Student: The target is archaeal elongation factor 1-beta: MGQVLLTFEIMPNGLEVDLDTMRKGVETKISGFCKIEQVEIKPIAFGLKALMMNIVVEDEEGMMDRVEAEIGSVEGVQSARVFALNKI

The starting binder is an antibody Fv: VH: EVQLQESGPGLVKPSETLSLTCTVSGDSISSYSLNWIRQPPGRALEWMGYISTSGSTSYSLSLRSRITISRDTSKNQYSLRLSSVTAADTAMYYCALGEEIAGVPPYWGQGTTVTVSS VL: DIVLTQSPSSLSASVGDRVTITCRASESLRKDFLDKLHWFQQKPGKAPKLLIYLAFYLFSGVPSRFSGSGSGTDFTLTISSLQPEDFATYYCQQYKSNRITFGQGTKLEIK

Predicted complex (target, then binder):
Amino acid sequence: MGQVLLTFEIMPNGLEVDLDTMRKGVETKISGFCKIEQVEIKPIAFGLKALMMNIVVEDEEGMMDRVEAEIGSVEGVQSARVFALNKI
Amino acid sequence: EVQLQESGPGLVKPSETLSLTCTVSGDSISSYSLNWIRQPPGRALEWMGYISTSGSTSYSLSLRSRITISRDTSKNQYSLRLSSVTAADTAMYYCALGEEIAGVPPYWGQGTTVTVSS
Amino acid sequence: DIVLTQSPSSLSASVGDRVTITCRASESLRKDFLDKLHWFQQKPGKAPKLLIYLAFYLFSGVPSRFSGSGSGTDFTLTISSLQPEDFATYYCQQYKSNRITFGQGTKLEIK
């Protein structure tokens, strides 16, 4: 069974976005088909912070695009970008 | 509240050294990078160089042979020296504190005009 | 060094207009997954004021009619409904690595 570890950098719309609420929204959207291994907060600038998520998915065609789309649809998310990809 | 004030002579003779000081109040400079930016009359902004939180410097390629930026954390001051000036160095000179990750200076002084003339 | 080219160099507009200013970089400004492009406003005789940082984010105290978009090499500053106090010169600025550069400026004048 082929699996992929994806590390996402998830940027909020701005400082007004509560990162804990955004994180919970992301987890709700993807927990049905992804395993969330780790979540960290990364400071960026002027109090702006990114959410870094390690996510395990099946190595299937279109799965990364699906994960990106689901994360991007969450209220408060400006962007979701794959920071790293590793086959496991 | 962080505030910056440029100071120095308003008139410098050709071939001499332009020296300016940027005095910072409201916070310690050890937490900031500092940029020097100039603007000739009616022209665009020109970045001259910066000094980082660690004291490392980076200079624009066009000024690299003539410029020195330094700091004195005990006086909460930065300094700019520009040697061998010509009329082309006539400009408004700004100091601006920056955030190192984004590389953007949100806090600017009011500027000081320096004229290079005989 | 990275060259930033702004378009247009100047424009005339009326209060209430939607205004768009572009900035093109000579190479991608993406580093560490961030677009290191910033927008400043400058009025005559005054220091520049930061409007937008990292291509998108509104700096503290800046009115919401200002917005930024774009990525990589092409960036846009938009003013959704121009106000009298918005007539100024606008600059983009980059910091991808160790040297900062500014665009040549865009002068926004009252029509």

Where do they meet?

Tutor: On strands bearing Met11, Ile44, Leu48, Arg81 and Phe83, and loops bearing Asn13 and Phe46. Target residues have no prefix, while H: and L: mark the binder's heavy and light chains, each numbered sequentially. Every structure and binding outcome here is a computer prediction, not a measurement.

Student: Give me a call on L:Tyr57 to Trp: keep, cut, or indifferent?

Tutor: Cut; predicted binding worsens. In CDR-L2, the tyrosine lies against Met11, Asn13, Gly14 and Leu48 and hydrogen-bonds to the Pro12 backbone. The mutant has no reliable pose, but tryptophan is bulkier and lacks the hydroxyl, so it may fit poorly.

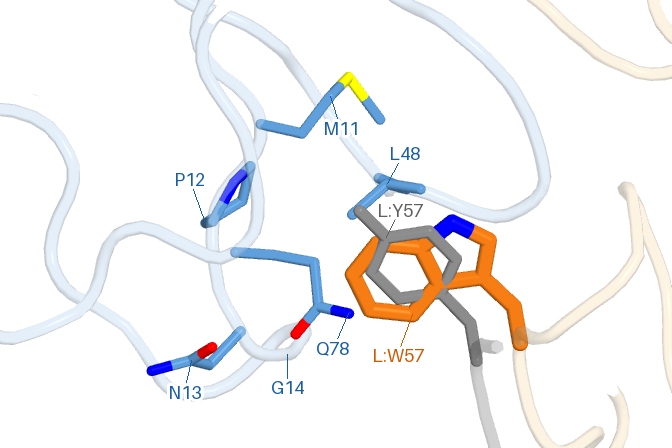
L:Tyr57 to Trp near Met11, Pro12 and Leu48, with the old side chain gray, the new one orange and target residues blue. Throughout, dashed lines are the polar contacts of just the one model drawn; the description keeps to bonds found in a majority of the models.

Student: Does L:Phe33 to Tyr, with L:Tyr53 to Ser, strengthen the hold?

Tutor: No, predicted binding gets much weaker, and the pose is uncertain. L:Phe33 in CDR-L1 rests on Val82 and Phe83, and framework residue L:Tyr53 on Phe46. One gains a hydroxyl and the other loses its ring, so either could be responsible.

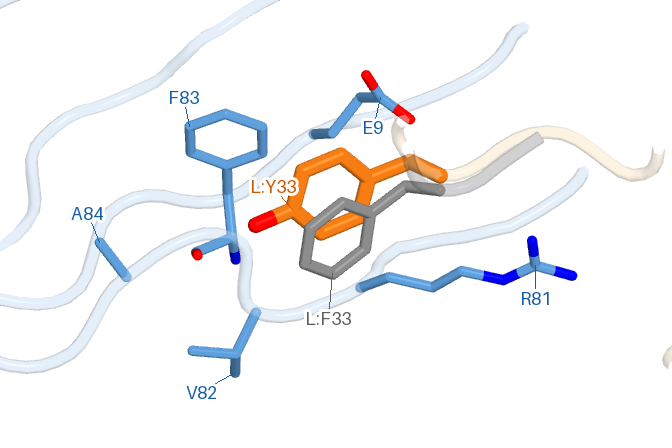
L:Phe33 to Tyr near Val82 and Phe83, overlaid on the earlier pose.

Student: What is the expected outcome of L:Tyr53 to Asn alone?

Tutor: Likely severely impaired relative to the current lead. No dependable pose emerges, but a small amide probably cannot replace an aromatic ring against Phe46.

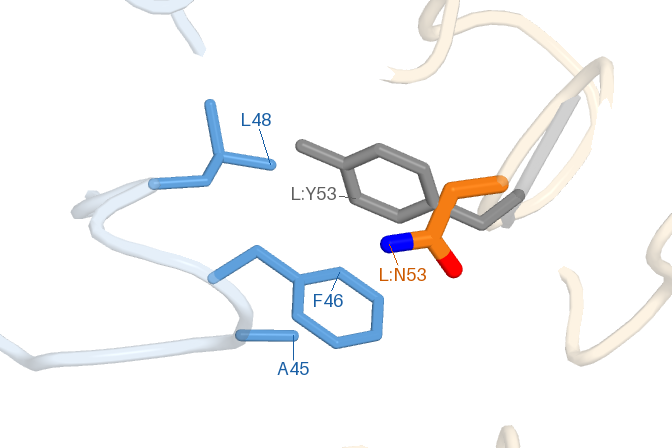
L:Tyr53 to Asn near Phe46, overlaid on the earlier pose.

Student: Would H:Glu99 to Leu bind any differently?

Tutor: Yes, more weakly, by prediction. This CDR-H3 glutamate also touches Phe46. Leucine might seem a natural partner for that ring, yet the mutant cannot be placed with confidence, and the contacts don't explain the loss.

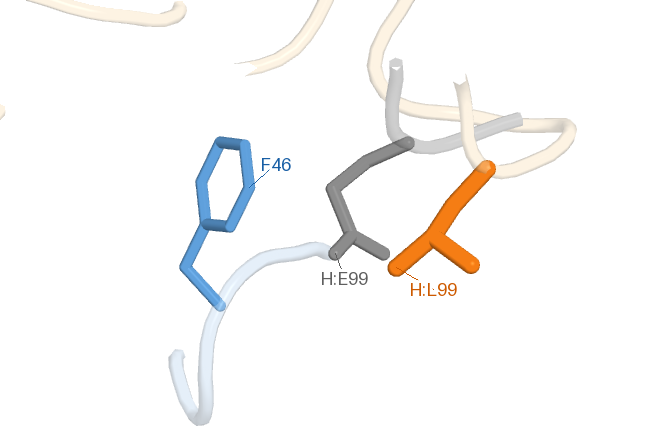
H:Glu99 to Leu beside Phe46.

Student: Keep or cut L:Tyr53 to Asp?

Tutor: Cut; computed binding worsens sharply, again without a trustworthy pose. Every mutant lacking this tyrosine has fared very badly, suggesting that Phe46 needs its broad ring.

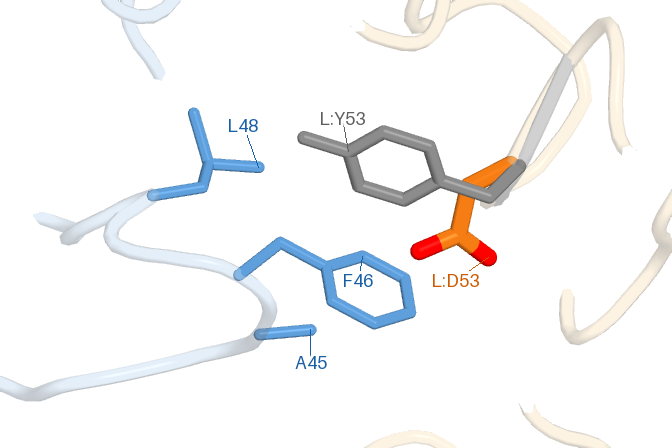
L:Tyr53 to Asp near Phe46, overlaid on the earlier pose.

Student: Does L:Leu34 to Ile tighten the grip?

Tutor: No, modelled binding gets weaker. The CDR-L1 leucine nestles against Met11 and Ile44, whereas isoleucine only grazes Glu9 and Arg81. Branching nearer the backbone apparently keeps it from reaching that hydrophobic patch.

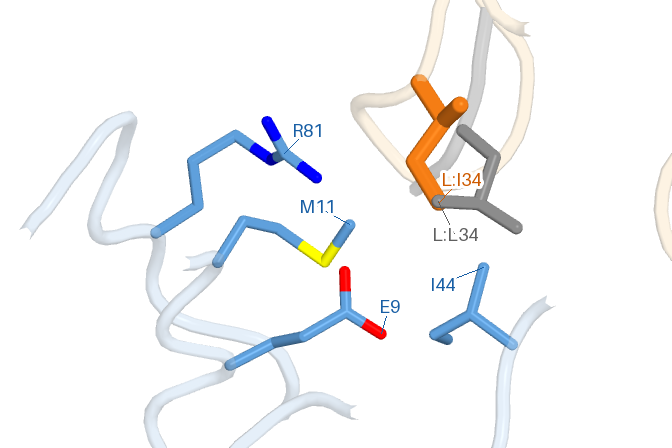
L:Leu34 to Ile among Glu9, Met11, Ile44 and Arg81.

Student: What should I expect from H:Ile101 to Thr?

Tutor: Binding is likely comparable to the current lead. This CDR-H3 isoleucine only brushes Pro43 and Ile44, and threonine still brushes Ile44, so there seems little to lose. Neighbouring H:Ala102 picks up contact with Phe46, without evident benefit.

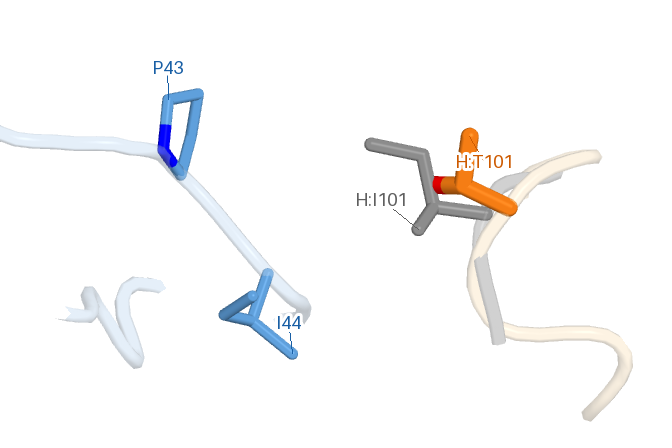
H:Ile101 to Thr near Pro43 and Ile44.

Student: Would L:Leu54 to Ser plus L:Tyr57 to Phe change binding?

Tutor: Yes, it is predicted to be far weaker, with no convincing pose. L:Leu54 in CDR-L2 lightly touches Ile44 and Leu48, and serine removes that hydrophobic bulk. Phenylalanine lacks the hydroxyl that probably bonds to Pro12. I can't separate their effects.

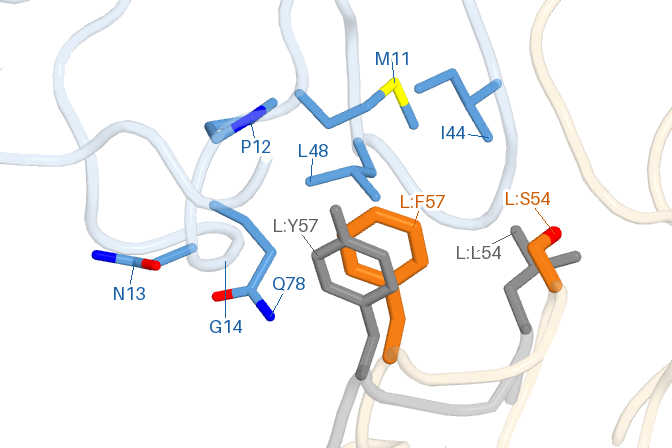
L:Leu54 to Ser and L:Tyr57 to Phe near Pro12, Ile44 and Leu48.

Student: Your call on L:Tyr57 to Glu?

Tutor: Cut; predicted binding worsens. The pose is unresolved, but glutamate offers no ring for Met11 and Leu48, and cannot ordinarily donate a hydrogen bond to a backbone carbonyl. This spot seems to want both.

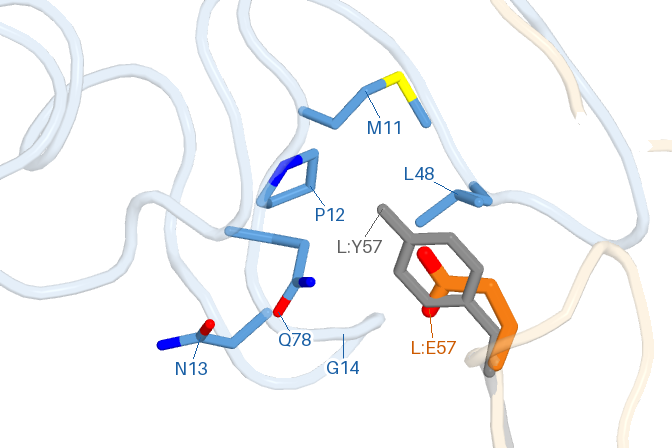
L:Tyr57 to Glu near Met11, Pro12 and Leu48, overlaid on the earlier pose.

Student: Does H:Pro106 to Ile, with L:Phe59 to Met, strengthen binding?

Tutor: No, it is expected to weaken. The original residues, in CDR-H3 and CDR-L2 respectively, both press on Phe46. Their replacements remain hydrophobic, so shape may be the trouble, but the pose is too doubtful to say which is at fault.

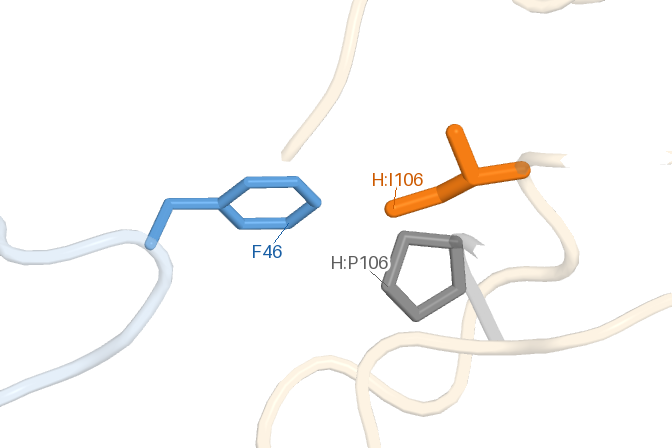
H:Pro106 to Ile beside Phe46.

Student: What is the forecast for L:Asp32 to Ser?

Tutor: Likely comparable to the current lead. The CDR-L1 aspartate skims Glu9 and Lys42, and serine makes no lasting contact. L:Leu34 slips off Ile44 and L:Phe56 off Asn13, at no apparent cost.

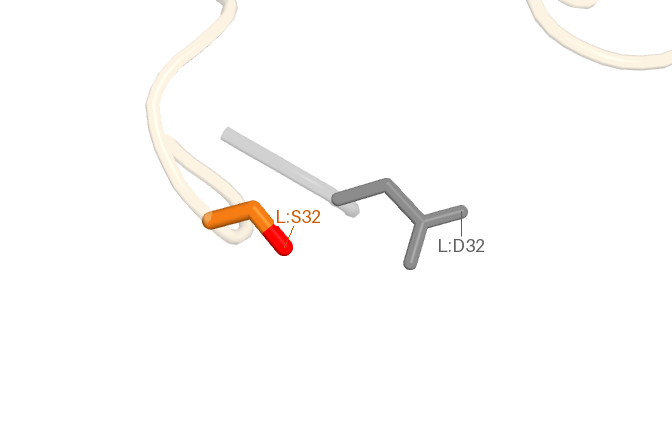
L:Asp32 to Ser, with no target residue close enough to draw.

Student: Would L:Arg30 to Leu bind any differently?

Tutor: Yes, more strongly in the prediction, making it the current lead. The CDR-L1 arginine puts a positive charge close to the target's Arg81. Leucine hardly touches Arg81, so the gain probably comes from relieving repulsion.

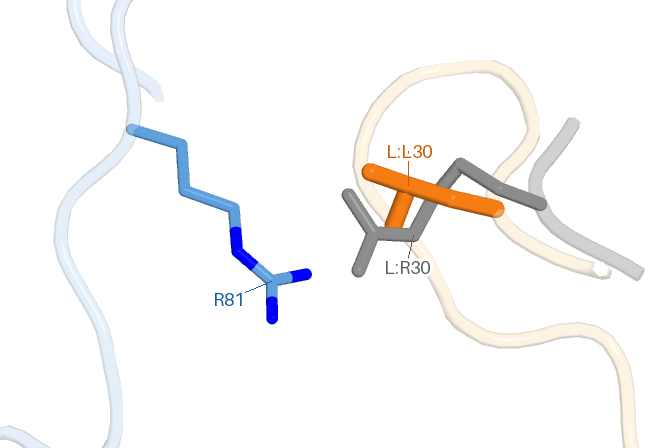
L:Arg30 to Leu near Arg81.

Student: Keep or cut H:Ile101 to Thr together with H:Pro106 to Val?

Tutor: Keep both; predicted binding improves, and this becomes the current lead. Threonine now settles against Ile44, which isoleucine only brushed, and valine takes over proline's contact with Phe46. Threonine alone made no difference earlier, but that was before L:Leu30, so neither substitution gets sole credit.

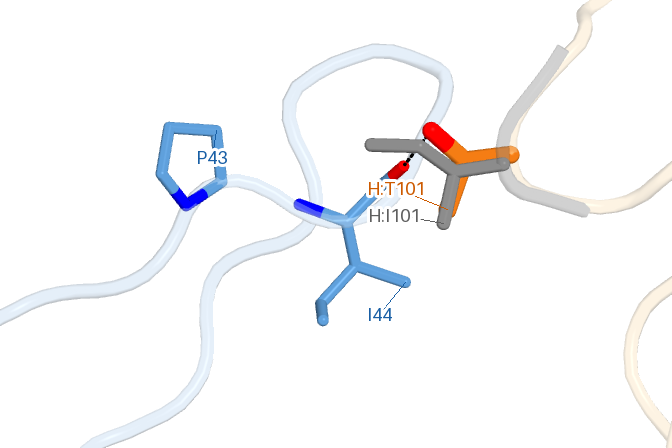
H:Ile101 to Thr near Pro43 and Ile44.

Student: Does H:Val106 to Trp strengthen the hold?

Tutor: Yes, computed binding strengthens, and tryptophan joins the current lead. Both residues contact Phe46, but the broad indole plausibly covers more of its ring.

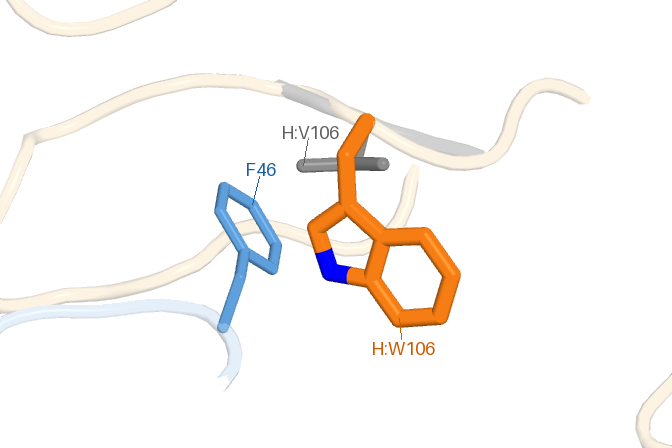
H:Val106 to Trp beside Phe46.

Student: What is the expected outcome of H:Glu99 to Tyr?

Tutor: Likely impaired relative to the current lead. Tyrosine keeps the contacts glutamate now makes with Ala45 and Phe46, and L:Tyr53 gains Ala45, but H:Thr101 stops packing against Ile44. Leucine also hurt here, so glutamate may help shape the loop in a way neither replacement can.

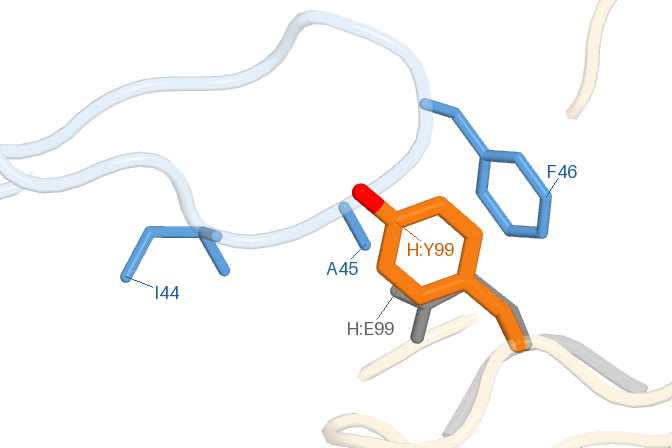
H:Glu99 to Tyr near Ile44, Ala45 and Phe46.

Student: Would H:Trp106 to Pro, with L:Ser97 to Asn, alter binding?

Tutor: Yes, it is modelled as weaker. Proline still meets Phe46, but H:Thr101 loses a hydrogen bond it makes to the Ile44 backbone in the current lead. Neither residue at L:97, in CDR-L3, has a stable target contact, so losing tryptophan is the likelier cause, though it isn't isolated.

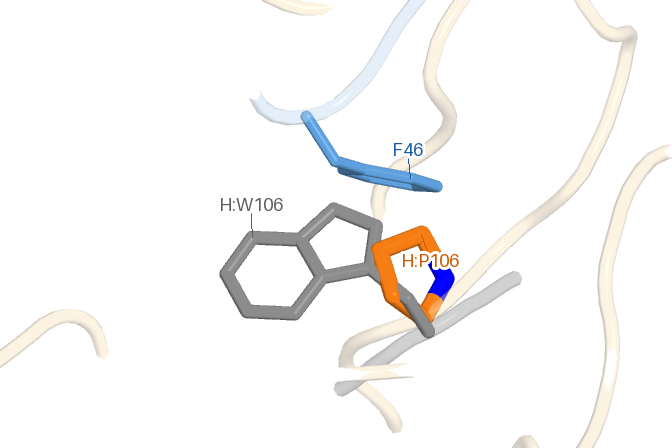
H:Trp106 to Pro beside Phe46.

Student: Your call on L:Asp32 to Glu with L:Tyr57 to Val?

Tutor: Cut; predicted binding falls steeply. Glutamate grazes Glu9 just as aspartate does. Valine keeps only Leu48, giving up Met11, Asn13, Gly14 and the Pro12 bond. L:Phe56 trades Asn13 for Met11, and H:Thr101 loses its hydrogen bond. The earlier single substitutions make me suspect the missing tyrosine most.

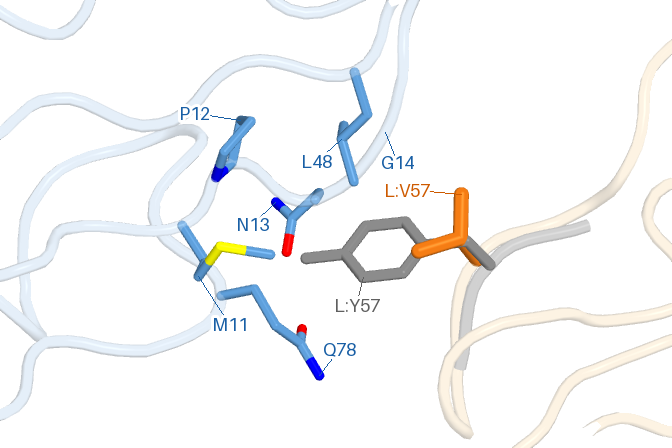
L:Tyr57 to Val near Met11, Pro12, Asn13 and Leu48.

Student: Does L:Phe59 to Met on its own strengthen binding?

Tutor: No, predicted binding stays roughly where it was, so the current lead stands. Methionine contacts Phe46 as phenylalanine does, suggesting that a flexible hydrophobe suffices. That casts suspicion on H:Ile106 in the earlier pair, although the background differs.

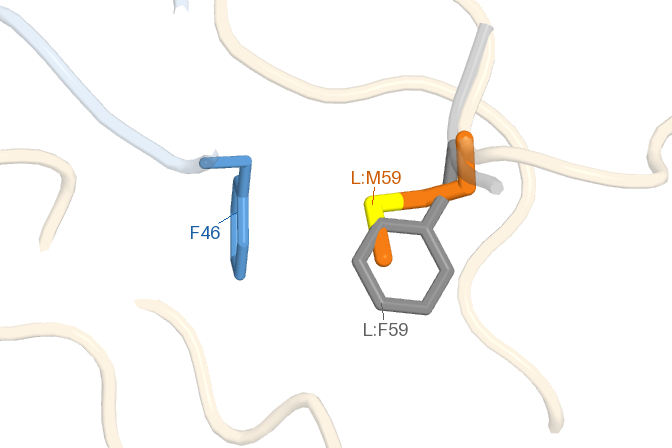
L:Phe59 to Met beside Phe46.

Student: Which design comes out best?

Tutor: The one carrying L:Arg30 to Leu, H:Ile101 to Thr and H:Pro106 to Trp. It is predicted to bind far better than the start, with moderate confidence in the interface. Its sequence is: VH: EVQLQESGPGLVKPSETLSLTCTVSGDSISSYSLNWIRQPPGRALEWMGYISTSGSTSYSLSLRSRITISRDTSKNQYSLRLSSVTAADTAMYYCALGEETAGVPWYWGQGTTVTVSS VL: DIVLTQSPSSLSASVGDRVTITCRASESLLKDFLDKLHWFQQKPGKAPKLLIYLAFYLFSGVPSRFSGSGSGTDFTLTISSLQPEDFATYYCQQYKSNRITFGQGTKLEIK

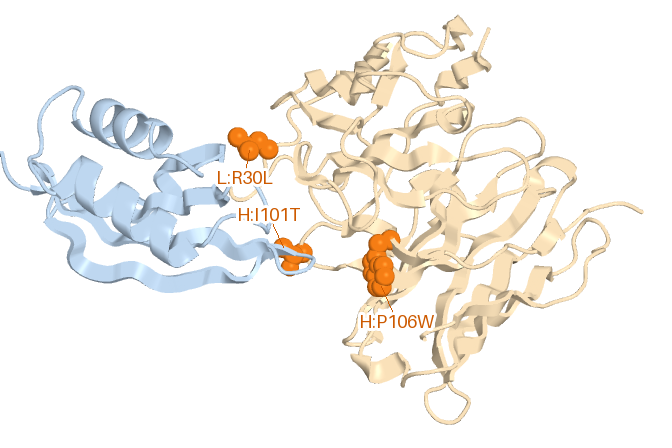
The final complex, with the target pale blue, the binder pale orange and the side chains that differ from the start as orange spheres.

Student: So what does this target want from a binder?

Tutor: The predictions favor surrounding Phe46 with aromatic and hydrophobic side chains. L:Tyr53 and H:Trp106 matter there, alongside H:Val104, L:Leu50 and either phenylalanine or methionine at L:59. They also favor tyrosine at L:57, for its packing and its Pro12 bond, and leucine at L:34 against Met11 and Ile44. H:Thr101 offers a hydrogen bond to the Ile44 backbone.

Near Arg81, they favor an uncharged residue at L:30. In the final model, L:Asp35 forms a salt bridge with Arg81, and L:Phe33 bonds to it through its backbone while lying against Val82 and Phe83, though neither position is tested alone.

They argue against positive charge beside Arg81, small polar residues at L:53, replacing L:Tyr57, and isoleucine at L:34. Nor does every neighbour of Phe46 benefit from being hydrophobic: at H:99, glutamate is favored over both leucine and tyrosine.